# Stepwise edits to a minibinder against a Flavobacteriales peptidase C39 domain-containing protein

Target sequence: MIAQERSMSCVAACVRQYCKDLGISNILSEKKIFEIVGIKNLDEGLDELELLRILEDIFKDKEVIASNYFRNVGANFSEIAKDISKEGSWLASIHPLNGQKHAVIVDKIIENKVYIRDPWPIEGIGKGNGVEAIVNLDDFVYSWVKAGANKYKVK

Starting binder: MTWWESLSESDQQRFIEMIREIVNNGGDFRDIYEAATELFDVDSLGKDDFFDYLDVAAEIAMEVIKANQ

All structures and outcomes described here were computed, and no affinity was measured.

## Phe29 to Asn, Arg30 to Thr, Leu45 to Gln and Phe50 to His

The first round made these edits to the starting binder, the initial incumbent. Phe29 and Arg30 lay against target Phe70, Leu45 made a backbone hydrogen bond to target Tyr142, and Phe50 rested on target Tyr142, Val145 and Lys146. The variant's predicted affinity came out far behind the incumbent's. No reliable complex emerged, perhaps because polar groups had replaced hydrophobic ones, though no single edit could be blamed.

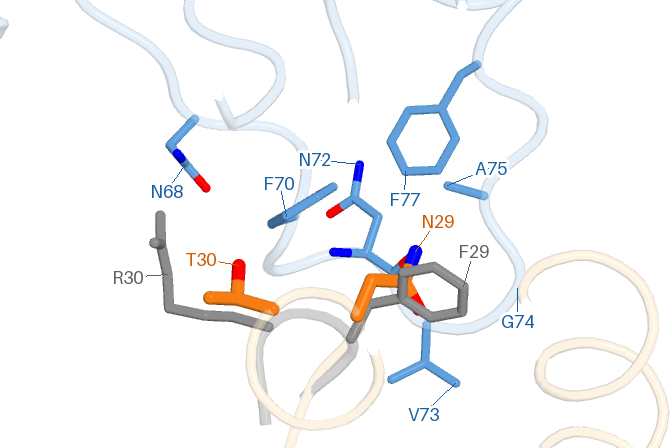
Phe29 to Asn and Arg30 to Thr, overlaid on the earlier pose near target Phe70 and Phe77, with old side chains gray, new ones orange and target residues blue. Each close-up shows one of several predicted models, with close polar atoms joined by dashes; a bond that most other predictions lack is treated as absent in the text.

## Lys47 to Arg

Binder Lys47, in helix 3, touched target Asp138, Asp139 and Tyr142, forming a salt bridge with Asp139. With arginine, modelled affinity rose above the incumbent's, and the edit was kept. Arginine preserved those contacts, as befits a cation beside acidic residues. The gain may have arisen elsewhere, since binder Asp28 acquired a salt bridge to target Arg71.

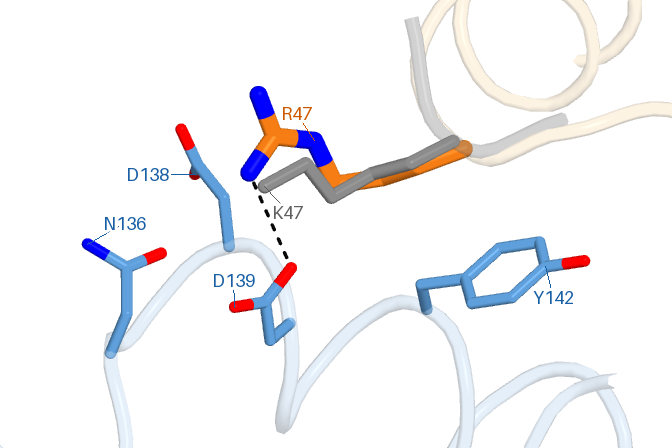
Lys47 to Arg beside target Asp138, Asp139 and Tyr142.

## Asp41 to Gly

Binder Asp41 sat in a loop with no lasting target contact. The prediction placed the glycine variant below the incumbent. Glycine made no steady contact either, so the interface offered no explanation; a more flexible loop was one possibility.

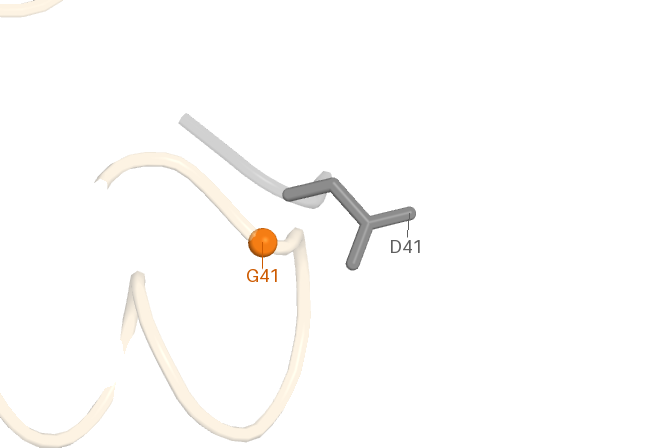
Asp41 to Gly, with no target residue near enough to draw.

## Ala35 to Glu, Met62 to Arg, Val64 to Thr and Ile65 to Val

Of these binder residues, only Met62, late in helix 3, consistently touched the target, at Val73. With the edits in place, the binder was predicted to outperform the incumbent, and all were carried forward. Arg62 lay against target Gly74 and hydrogen-bonded to its backbone, Val65 grazed Val73, and Glu35 and Thr64 stayed clear. Binder Phe29 regained its backbone hydrogen bond to target Phe70 and its packing against Phe77. These contacts plausibly helped, but the credit could not be divided.

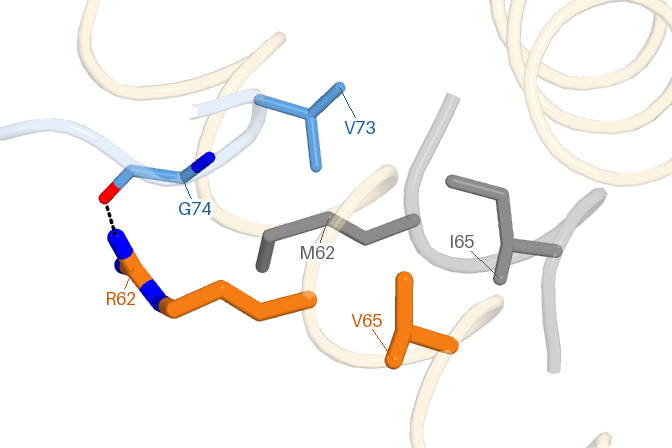
Met62 to Arg and Ile65 to Val beside target Val73 and Gly74.

## Asp28 to Trp, Leu54 to Trp, Ala58 to Thr and Ala61 to Leu

Binder Asp28 touched target Arg71, while Leu54, Ala58 and Ala61, along helix 3, met target Phe77, Gly74 and Val73 respectively. Computed affinity came out far behind the incumbent's. The variant had no dependable placement. Every edit added bulk, which suggested crowding of a closely fitted surface.

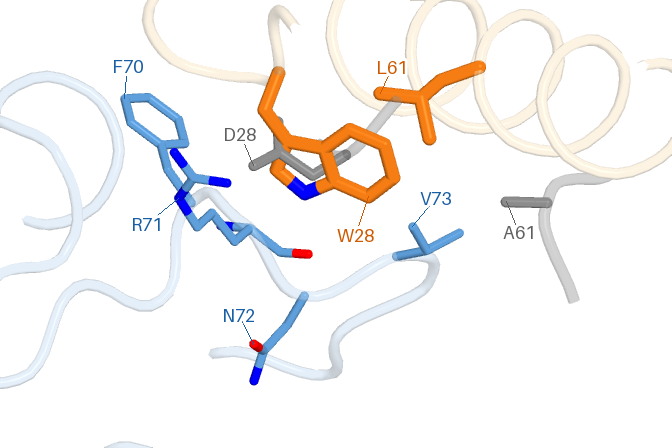
Asp28 to Trp and Ala61 to Leu near target Phe70, Arg71 and Val73.

## Arg47 to Lys

This round reversed the earlier edit at binder position 47, where arginine formed the salt bridge to target Asp139. Expected affinity stayed about level with the incumbent's, and arginine was retained. Lysine reproduced the bridge and the packing. Either cation apparently served, and arginine's earlier advantage seemed to depend on the surrounding sequence.

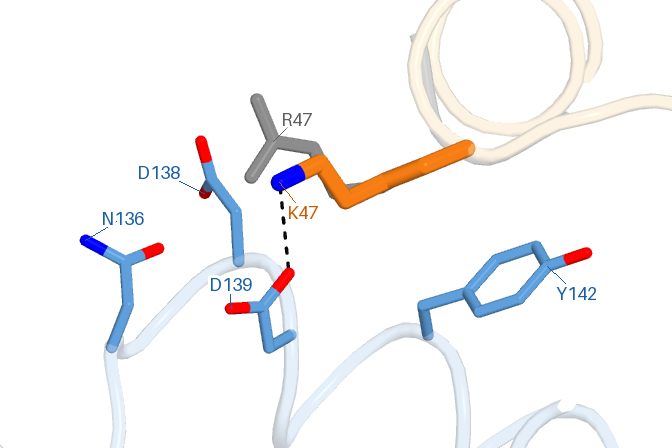
Arg47 to Lys beside target Asp138, Asp139 and Tyr142.

## Phe29 to Met

Binder Phe29, in helix 2, lay against target Phe70 and Phe77 and shared a backbone hydrogen bond with Phe70. The calculation ranked the methionine variant far below the incumbent. Met29 rested on target Val73 instead, and a salt bridge between binder Asp43 and target Lys146 disappeared. A flexible chain probably could not replace a flat ring against these aromatic neighbours.

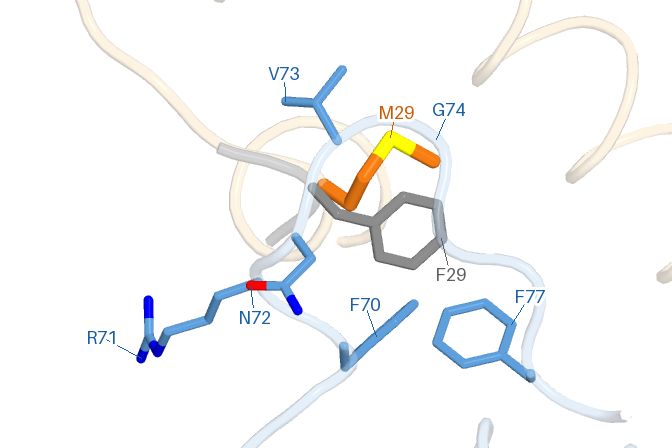
Phe29 to Met near target Phe70, Val73 and Phe77.

## Arg62 to Val

Binder Arg62 reached target Gly74 and hydrogen-bonded to its backbone. With valine there, the binder was predicted to underperform the incumbent. Val62 only brushed target Val73, binder Phe29 lost its backbone bond to Phe70 and its contact with Phe77, and the Asp43 salt bridge broke. Valine, short and unable to donate a side-chain hydrogen bond, may have loosened the whole pose.

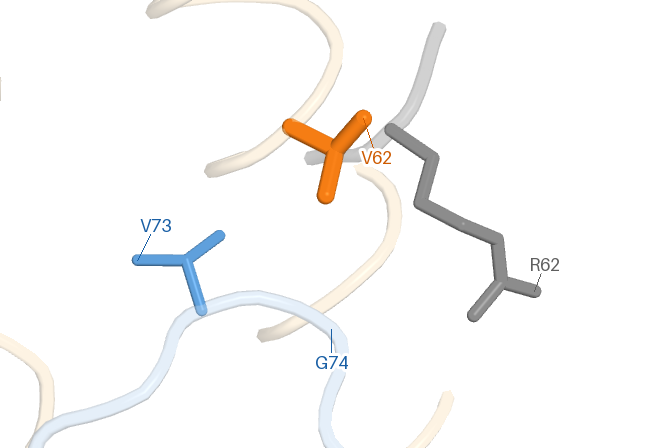
Arg62 to Val beside target Val73 and Gly74.

## Phe50 to Tyr

Binder Phe50, in helix 3, sat against Tyr142, Val145 and Lys146 on a target helix. The tyrosine variant's modelled affinity came out far behind the incumbent's. No convincing complex formed. Since tyrosine adds only a hydroxyl, the site probably lacked room or a bonding partner for that group.

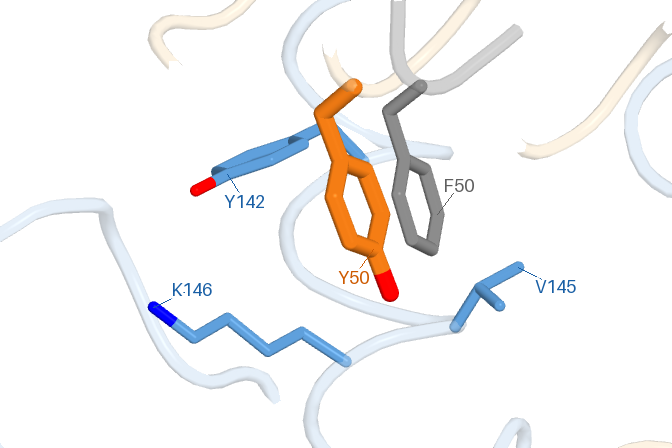
Phe50 to Tyr beside target Tyr142, Val145 and Lys146.

## Ala58 to Trp

Binder Ala58 faced Gly74 in a target loop. With tryptophan, predicted affinity sank far below the incumbent's. The variant could not be positioned with confidence. Alanine against glycine lets backbones approach closely, and an indole ring probably prevented this.

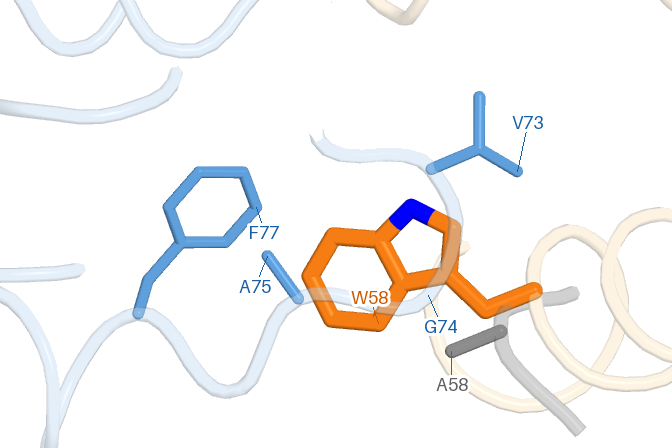
Ala58 to Trp near target Val73, Gly74 and Phe77.

## Tyr33 to Met, Arg47 to Lys, Arg62 to Gln and Val65 to Ile

Binder Tyr33 touched target Phe70, Arg47 paired with Asp139, Arg62 bonded to Gly74, and Val65 grazed Val73. The prediction put this combination below the incumbent. Each new residue kept its predecessor's contacts, including the hydrogen bond from position 62, so the contacts left the decline unexplained. Lys47 alone had been neutral, which pointed tentatively to the other edits.

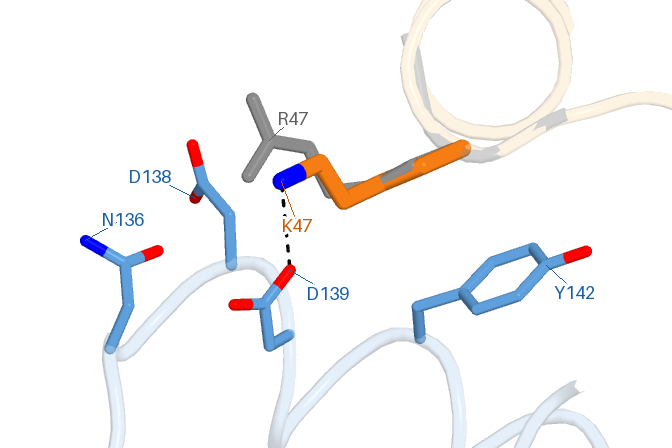
Arg47 to Lys, one of this round's edits, beside target Asp138, Asp139 and Tyr142.

## Phe51 to Leu

Binder Phe51, in helix 3, met target Asp138, Val141 and Tyr142. With leucine in its place, the binder was predicted to outperform the incumbent by a wide margin, and the edit was adopted. Leu51 kept the same partners, while binder Leu54 gained contact with target Val145. The smaller side chain probably let the binder and target helices settle together more closely.

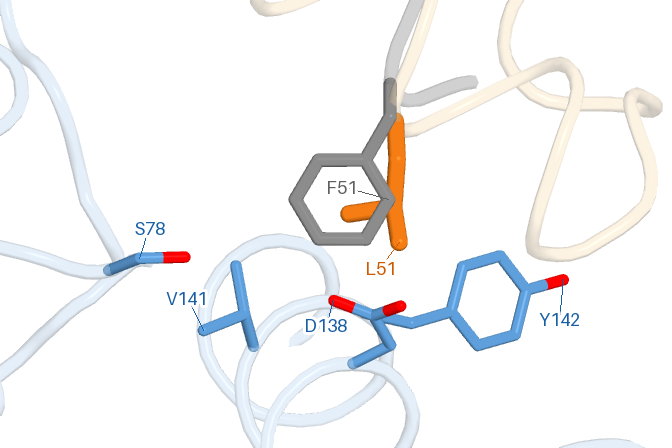
Phe51 to Leu beside target Asp138, Val141 and Tyr142.

## Leu45 to Thr

Binder Leu45, in the loop before helix 3, made a backbone hydrogen bond to target Tyr142. The threonine variant's expected affinity came out behind the incumbent's. Thr45 lost that bond and only skimmed Tyr142. Leucine's side chain may have held the loop in the shape the bond required.

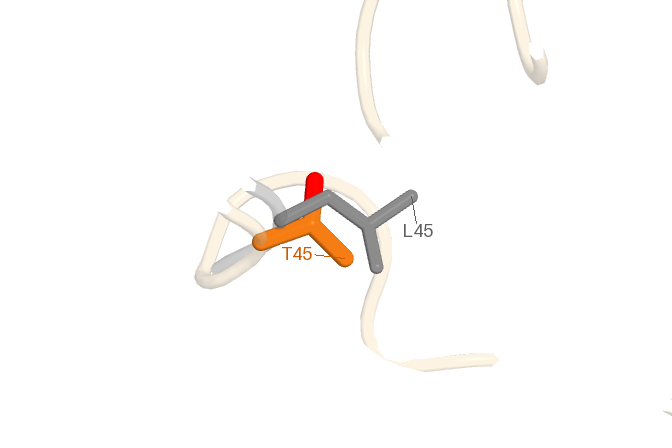
Leu45 to Thr, with no target residue near enough to draw.

## Arg30 to Asn

Binder Arg30, in helix 2, lay against target Phe70. With asparagine, computed affinity fell far below the incumbent's. Asn30 still touched the ring, but the salt bridge from binder Asp43 to target Lys146 was lost. Arginine's long cationic side chain may have covered the ring better, although the local contacts did not account for so large a drop.

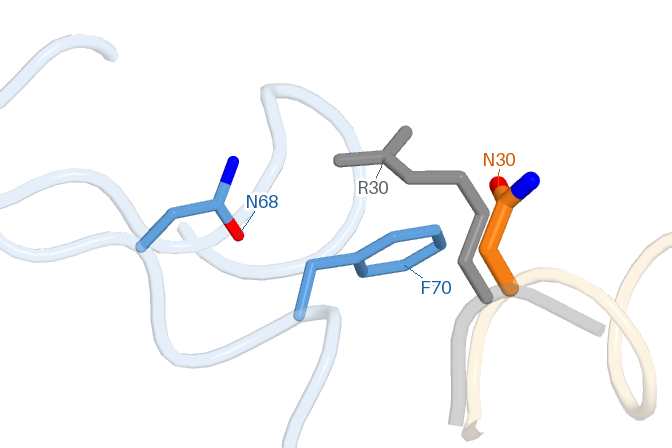
Arg30 to Asn beside target Asn68 and Phe70.

## Phe50 to Leu

This round returned to binder Phe50, which spanned target Tyr142, Val145 and Lys146. The calculation placed the leucine variant far below the incumbent. Leu50 no longer reached Val145, the Asp43 salt bridge broke, and binder Arg30 came near the like-charged target Arg71. Together with the tyrosine result, this suggested a site closely matched to phenylalanine's size and nonpolar ring.

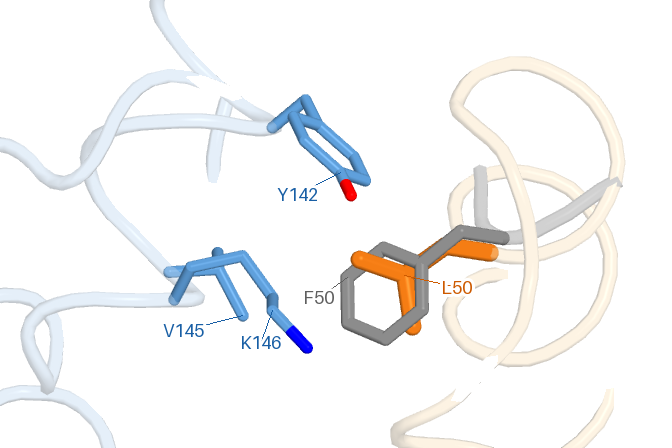
Phe50 to Leu beside target Tyr142, Val145 and Lys146.

## Phe29 to Met, Arg30 to Met, Gly46 to Leu and Ala58 to Tyr

Binder Phe29 and Arg30 lay against target Phe70, Gly46 lightly touched Tyr142, and Ala58 faced Gly74. With these edits, the binder was predicted to fall far short of the incumbent. No trustworthy complex resulted. Methionine at 29 and a large ring at 58 had each fared badly alone, so the other edits could not be judged.

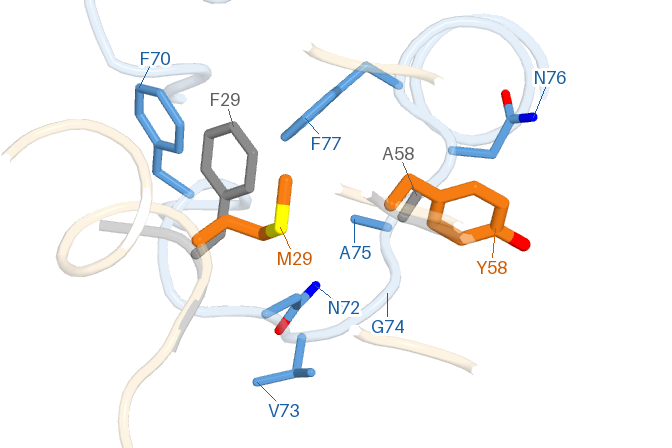
Phe29 to Met and Ala58 to Tyr near target Phe70, Gly74 and Phe77.

## Ile32 to Glu

Binder Ile32, in helix 2, made only glancing contact with target Val73. The glutamate variant's predicted affinity came out far behind the incumbent's. Glu32 had no steady target contact, binder Tyr33 left target Phe70, and the Asp43 salt bridge was lost. The charge probably disturbed hydrophobic packing that positioned helix 2.

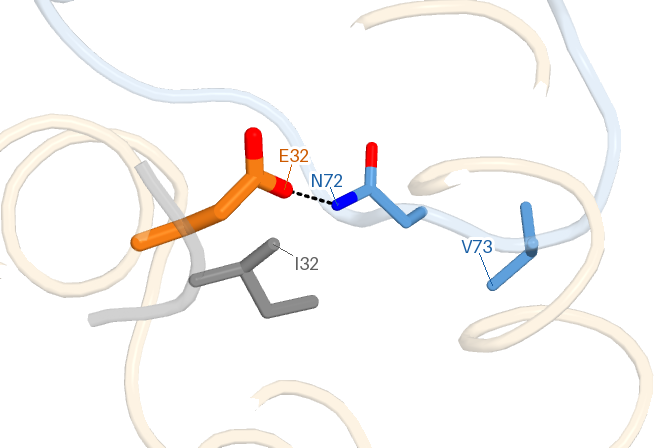
Ile32 to Glu near target Asn72 and Val73.

## Leu45 to Ala

This edit shortened binder Leu45, whose backbone bonded to target Tyr142. Modelled affinity dropped below the incumbent's. Like threonine, alanine lost the bond and kept only faint contact, which suggested that the loop needed leucine's bulk and that threonine's polarity was not the whole problem.

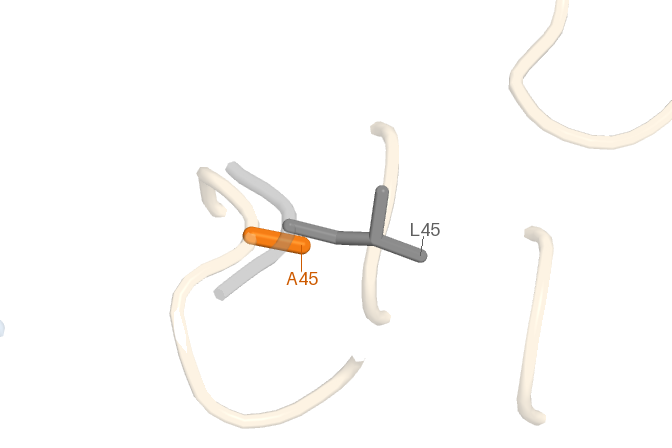
Leu45 to Ala, with no target residue near enough to draw.

## The resulting design and the target's preferences

The best design was the one produced by Phe51 to Leu. It also carried Ala35 to Glu, Lys47 to Arg, Met62 to Arg, Val64 to Thr and Ile65 to Val. Its interface was modelled with confidence, and it was predicted to bind far better than the starting binder.

Final binder: MTWWESLSESDQQRFIEMIREIVNNGGDFRDIYEEATELFDVDSLGRDDFLDYLDVAAEIARETVKANQ

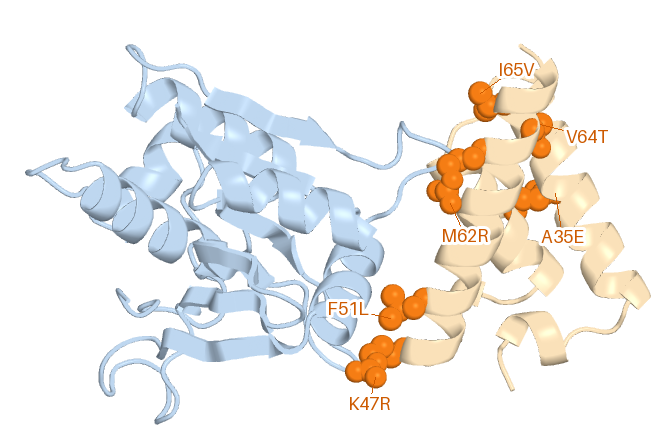
The final complex, with the target pale blue, the binder pale orange and side chains that differ from the start as orange spheres.

At the target's loop around Phe70 and nearby Phe77, the predictions favored phenylalanine at binder position 29, arginine at 30 and a supporting hydrophobic residue at 32. Tyr33 and Leu54 completed this packing but were never edited alone. Opposite target Gly74, they favored a small residue at 58 and a long hydrogen-bond donor at 62, with arginine the best supported.

Along the target helix from Asp138 to Lys146, they favored phenylalanine at binder position 50, leucine at 51, and arginine or lysine at 47 to pair with Asp139. In the binder's preceding loop, they favored Leu45, with its backbone bond to target Tyr142, and an intact salt bridge from Asp43 to target Lys146, whose loss repeatedly accompanied weaker predicted binding.

The predictions disfavored replacing the ring at binder position 29 or 50, even conservatively, as well as bulk at 58, negative charge at 32, shorter side chains at 30, 45 or 62, and glycine at 41.